A nanobody against an F5/8 type C domain from Chloropicon

This site asks a binder to cover exposed hydrophobic side chains while accommodating the lysines, histidines and arginine scattered around them. It lies across strands and loops of an F5/8 type C domain-containing protein from Chloropicon, and the sequence used may be just one domain of that protein. All the structures and effects described here came from computation, and none was confirmed by experiment.

Target: MTDYADQSRGTYVSMATCCDDRHPPESVIDGNPKTFWSTTGLFPQEIVLTLKDQTRISRVNFSSTGVQKLVVSRARDLQPLEFEKLYDTNLSQITGQMQQENKVISFEAKHIKFTIQSGWDNFAAVHKISLQ

Starting nanobody: EVQLQASGGGLVQAGGSLRLSCAASRSISGIFVEGWYRQAPGKQRELVASIYVRGVTEYPDSVKGRFAISRDNAENTVYLQMNSLKPEDTAVYYCNTETLLDRDFWGQGTQVTVSS

The predicted pose of the binder on its target:
């Protein structure tokens, strides 16, 4: 089972709209269950993962707290600035538990953008993003 | 305002078991990690179990295999099951909840005494 978002496979965060040294955006792909990326400003907030190579993805997993609306977009190697919306989803607030979004979807991408358009509170946290 | 209530301590013979409970007075928003700590007289407080929001649990070697932390979301309660207790487990046990906004909530301690 391969996670193409894993930092060890050459994936990196190429853009994030907010960054806190204590909770940096790289937390979502570092394989560490004790880290998270925390938003530090008003919504929307975005993070872009860039894969080592353009890759066919068949599943997106997103673990978070406080996210209300999530939009996922991709860009291909040859059109790196042309993000195309893949899907959006509304996440329920789960008292005392984190949110889990699992989307079966097939696409090719070099860059994947996660847009937190709104939250249930004045911040949100992203614990892990995985791409299979 | 959230209140943590630790309970379940007591006197037990070596080899026995106890189950500690840490109940929150209401749901805590944005839980990141919940933990149990203990402090024996003259010693520093030490972590004995933690459970992260992603489900990972951690234990120091001194209790690994004997202690188990778990969470009941419906009851807003965290448990510490302590088995094969030893006299060196004697301490006041405290529960703690840390949130994603770096806030800490501590419970009052509950005494555990293990007799030989």
């Amino acid at each position: 089972m391969t996670d193409y978002a894993d930092q060890s496979r050459g994936t990196y965060v190429s853009m994030a709209t907010c960054c806190d040294d204590r909770h940096p955006p790289e937390s979502v792909i570092d394989g560490n269950p004790k880290t998270f990326w925390s938003t530090t400003g008003l919504f929307p907030q975005e993070i872009v993962l860039t894969l080592k190579d353009q890759t066919r993805i068949s599943r997106v997993n997103f673990s978070s707290t406080g996210v209300q609306k999530l939009v996922v977009s991709r860009a291909r190697d040859l059109q790196p600035l042309e993000f195309e919306k893949l899907y959006d989803t509304n996440l329920s607030q789960i008292t005392g538990q984190m949110q889990q979004e699992n989307k079966v979807i097939s696409f090719e991408a070099k860059h994947i953008k996660f847009t937190i358009q709104s939250g249930w509170d004045n911040f949100a946290a992203v614990h892990k993003i995985s791409l299979q | 305002e959230v209140q943590l209530q630790a309970s379940g301590g007591g006197l037990v013979q070596a080899g026995g078991s106890l189950r500690l409970s840490c109940a929150a007075s209401r749901s805590i928003s944005g839980i990141f990690v919940e933990g149990w700590y203990r402090q024996a007289p003259g010693k520093q407080r030490e972590l004995v179990a933690s459970i992260y929001v992603r489900g990972v649990t951690e234990y120091p070697d001194s209790v690994k295999g004997r202690f188990a932390i778990s969470r009941d979301n419906a009851e807003n309660t965290v448990y510490l099951q302590m088995n094969s207790l030893k006299p060196e487990d004697t301490a006041v046990y405290y529960c703690n909840t840390e949130t994603l906004l770096d806030r800490d909530f501590w419970g009052q301690g509950t005494q555990v005494t293990v007799s030989s």

Residues are numbered sequentially along each chain, without an antibody numbering scheme. Each mutant was built on and compared with the reference, the best design up to that point.

The first mutant combined two CDR3 substitutions, L to Y at position 100 and L to K at position 101. L100 lay against the target's F36, T65, F123, A125 and H127, and L101 against F123. Computed binding went down. Y100 kept all five neighbors and hydrogen-bonded to H127, K101 still reached F123, and the binder's F32 picked up H127. A bulkier ring or a charge may have suited this largely hydrophobic patch poorly, but the two effects could not be separated.

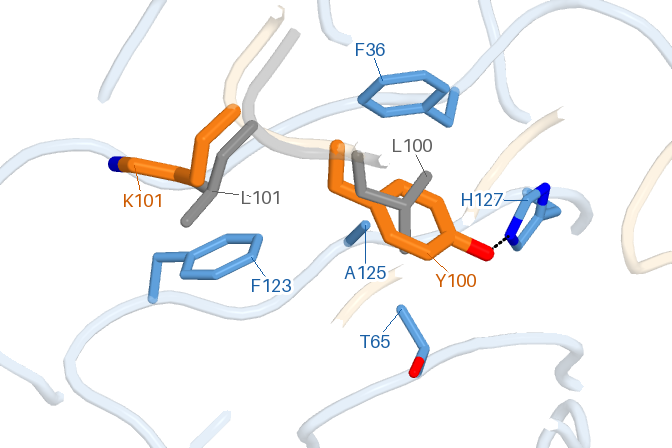
L to Y at position 100 and L to K at position 101 near target F36, T65, F123, A125 and H127, with old side chains gray, new ones orange and target residues blue. These views use one predicted model apiece and draw its polar contacts as dashes; the text follows the consensus of the predictions, so the two can differ.

In CDR1, S to Y at position 27 replaced a serine that only grazed the target's T95. Predicted binding was essentially unchanged. The tyrosine rested more fully on T95, a contact apparently too peripheral to matter.

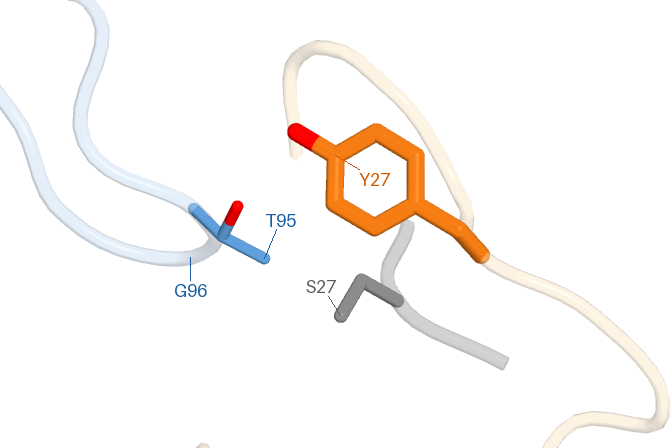
S to Y at position 27, with target T95 and G96.

F to H at position 32, also in CDR1, altered a ring that sat against the target's K34 and F36. This was a predicted gain, and the mutant became the reference. H32 stayed on F36 and formed a hydrogen bond to the backbone of K34. Histidine probably suited the spot because it offered both a flat face for the aromatic neighbor and a polar nitrogen for the main chain.

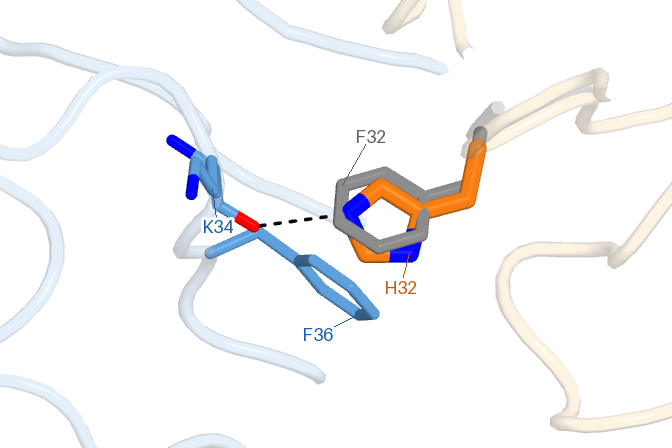
F to H at position 32, with target K34 and F36.

Next came R to M at position 54, in CDR2. The arginine lay along the target's P33, M98, H127 and K128, with its positive charge close to that of K128. The substitution was expected to help and was carried forward. M54 retained all four contacts and added S63. The likely explanation is that a long, flexible, neutral side chain filled the same space without repelling the lysine.

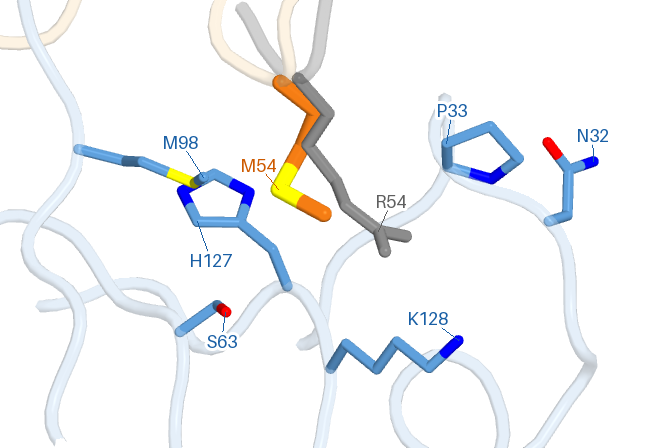
R to M at position 54, with target N32, P33, S63, M98, H127 and K128.

E to W at position 58 was then paired with L to Y at position 100. E58, in CDR2, made a salt bridge with the target's K34, while L100 occupied the patch around F36 and F123. The predicted loss was large. No reliable binding pose emerged, so there were no new contacts to read. Losing the salt bridge could have been costly, but both mutants containing Y100 fared poorly, and neither isolated it.

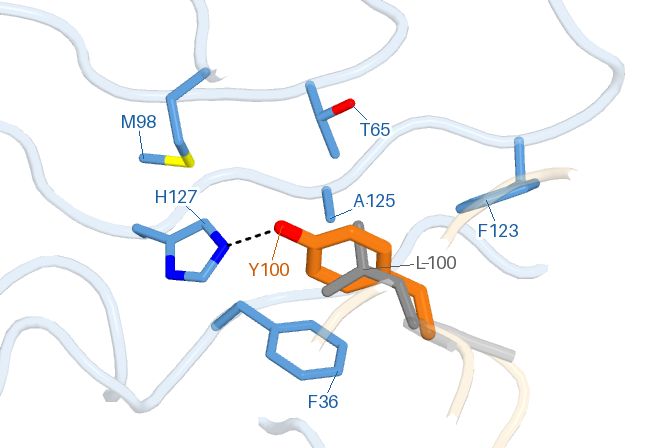
L to Y at position 100, one of the two substitutions, with target F36, T65, M98, F123, A125 and H127.

Y to Q at position 52 removed a CDR2 ring that leaned on the target's K34. Computed binding fell sharply, and the nanobody could not be placed with confidence. An aromatic face can cover a lysine's hydrocarbon stem and interact with its charge, which glutamine does poorly. The tyrosine may also have supported the shape of its own loop.

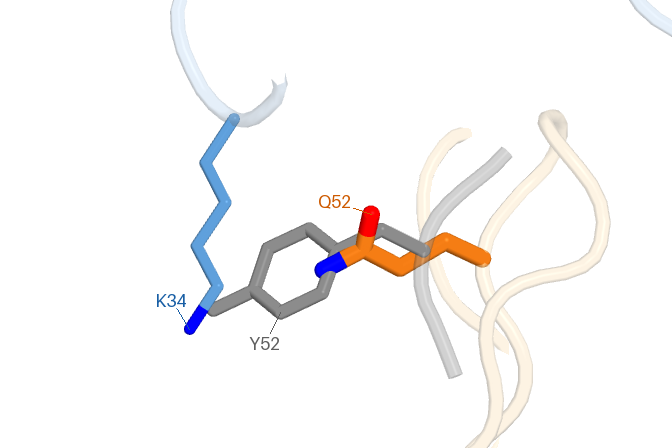
Y to Q at position 52, with target K34.

Back in CDR1, I to T at position 28 changed a residue that brushed the target's T95 and G96. The prediction hardly moved. T28 kept only a faint contact with G96, suggesting that the isoleucine had contributed little.

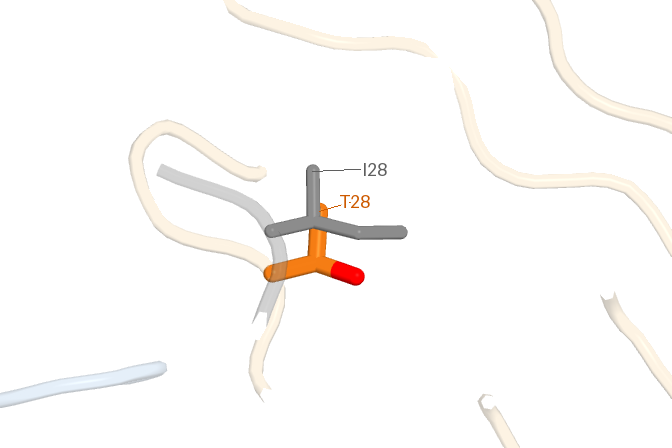
I to T at position 28, with no target residue near enough to be drawn.

I to L at position 31 exchanged isomers at a CDR1 site just within reach of the target's G96. Computed binding held level. Leucine settled more closely on G96, but a glycine presumably offered little surface to bury.

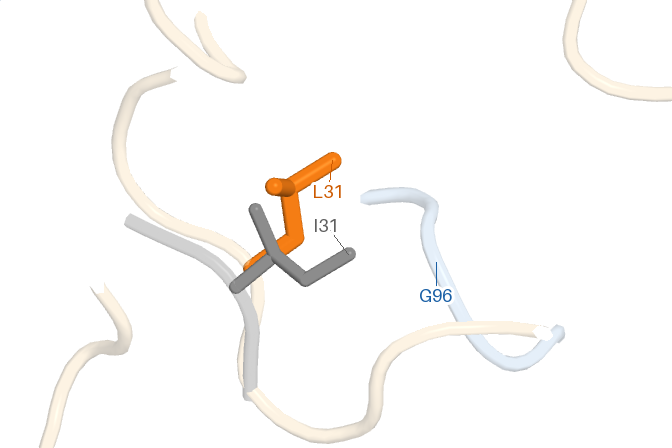
I to L at position 31, with target G96.

The opposite exchange, L to I at position 101, involved the CDR3 leucine lying on the target's F123. It was expected neither to help nor to hurt. I101 covered the same ring, so the branching of the side chain seemed unimportant.

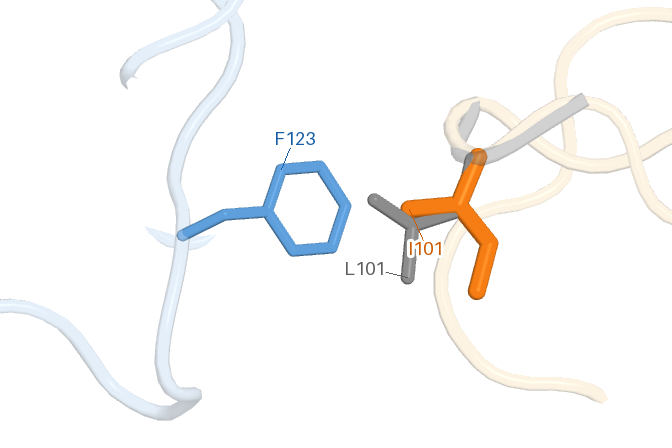
L to I at position 101, with target F123.

L to V at position 100 shortened the side chain that spanned the target's F36, T65, F123, A125 and H127. There was no clear predicted change. Valine let go of T65 and H127 but held F36, F123 and A125, which suggests that these hydrophobic partners mattered most.

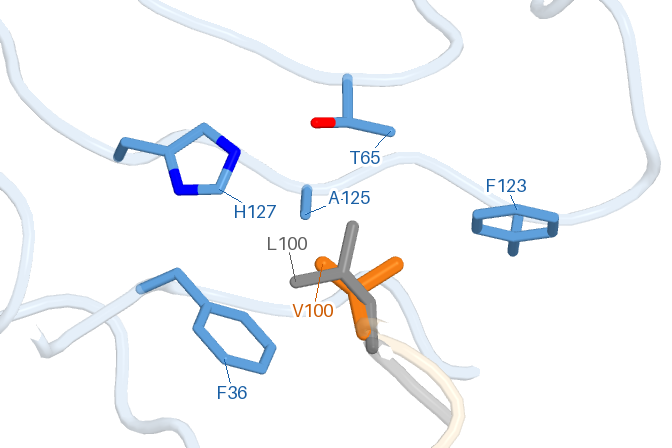
L to V at position 100, with target F36, T65, F123, A125 and H127.

S to K at position 29 replaced a CDR1 serine that hydrogen-bonded to the target's D121. Computed binding stayed about the same. K29 formed a salt bridge with D121, perhaps gaining no more than it cost to strip water from the charges and restrain a long side chain.

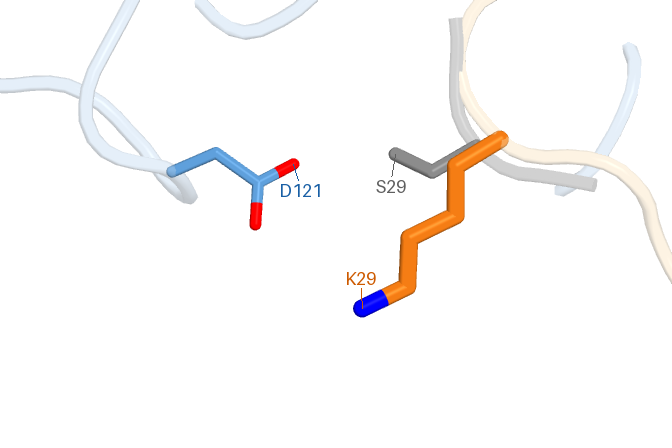
S to K at position 29, with target D121.

S to T at position 29 added a methyl group to that same partner of D121. This too was neutral in the prediction. T29 lost the hydrogen bond and only skimmed the target's Q93 and D121, so the bond appeared dispensable.

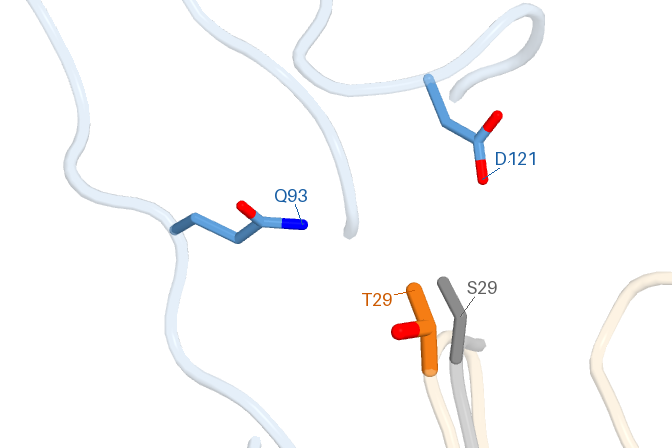
S to T at position 29, with target Q93 and D121.

Another mutant joined I to H at position 28 with V to L at position 56. I28 had slight contact with the target's T95 and G96, and V56, in CDR2, sat on P33. Computed binding went up, and both substitutions entered the reference. H28 merely grazed D121, whereas L56 extended across P33 and K34. Elsewhere, the binder's D102 gained packing against R22, and E58 kept its salt bridge to K34 but no longer packed against it. The leucine's longer reach is a plausible cause, although neither substitution was tested alone.

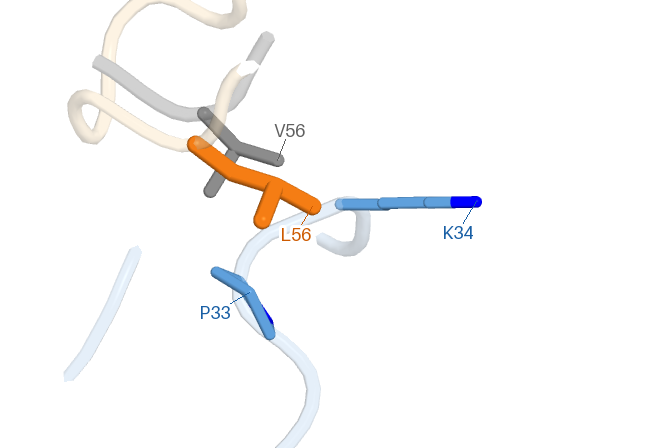
V to L at position 56, one of the two substitutions, with target P33 and K34.

D to F at position 102 replaced a CDR3 aspartate that lay against the target's R22 and H23, making a salt bridge with the first and a hydrogen bond with the second. The substitution was expected to hurt. F102 still touched both residues, and the binder's S27 settled onto T95, but the two polar interactions were gone. Nonpolar contact apparently could not stand in for the carboxylate.

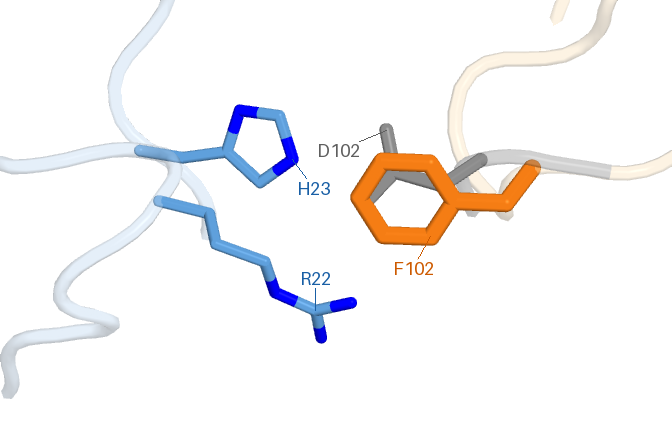
D to F at position 102, with target R22 and H23.

S to G at position 29 was combined with D to E at position 104. In the current reference, S29 only brushed the target's F123, and D104, in CDR3, had no consistent partner. The pair left predicted binding much as it was. Neither new residue made a lasting contact, as would fit positions outside the core of the interface.

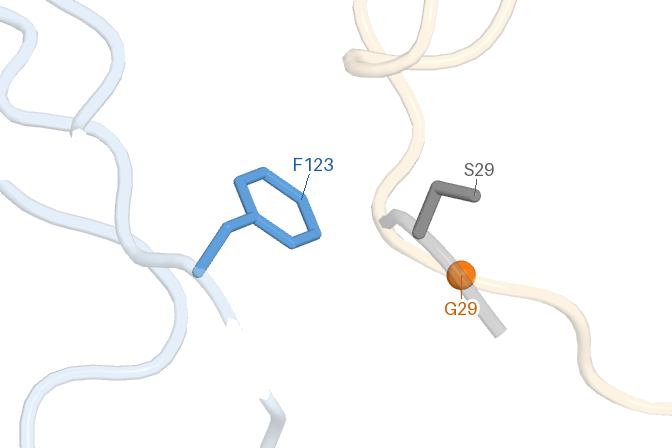
S to G at position 29, one of the two substitutions, with target F123.

V to I at position 53 enlarged a CDR2 residue resting on the target's M98. Neither a gain nor a loss was predicted. I53 lay on the same methionine, and its extra carbon found no new partner.

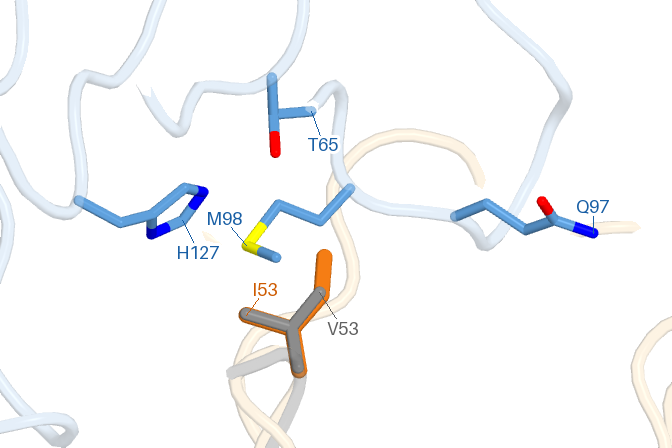
V to I at position 53, with target T65, Q97, M98 and H127.

The best design overall carried four substitutions: I to H at position 28, F to H at position 32, R to M at position 54 and V to L at position 56. Its computed binding was far above that of the starting nanobody. Its interface was confidently modelled and included a framework contact, from N73 to the target's Q97.

Final nanobody: EVQLQASGGGLVQAGGSLRLSCAASRSHSGIHVEGWYRQAPGKQRELVASIYVMGLTEYPDSVKGRFAISRDNAENTVYLQMNSLKPEDTAVYYCNTETLLDRDFWGQGTQVTVSS

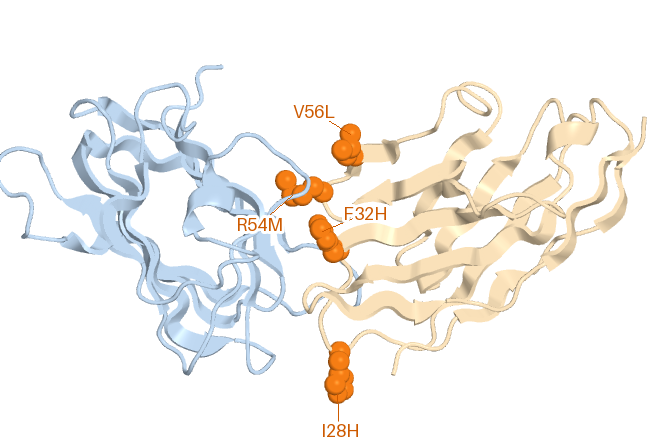
The final complex, with the target pale blue, the binder pale orange and the side chains that differ from the start as orange spheres.

The predictions favored a binder that surrounded the target's K34, with an aromatic ring at position 52, a histidine at 32 to bond to the backbone and, less certainly, an acid at 58 and a leucine at 56. They favored a long neutral side chain at 54 beside the target's K128, and an acid at 102 facing R22 and H23. Modest aliphatic residues sufficed at 53, on the target's M98, and at 100 and 101, around F36 and F123. Single substitutions at binder positions 27, 28, 29 and 31 made little difference. The predictions argued against a positive charge at 54 and against giving up the ring at 52 or the carboxylate at 102. Tyrosine at 100, lysine at 101 and tryptophan at 58 were also suspect, though each appeared only in a double mutant.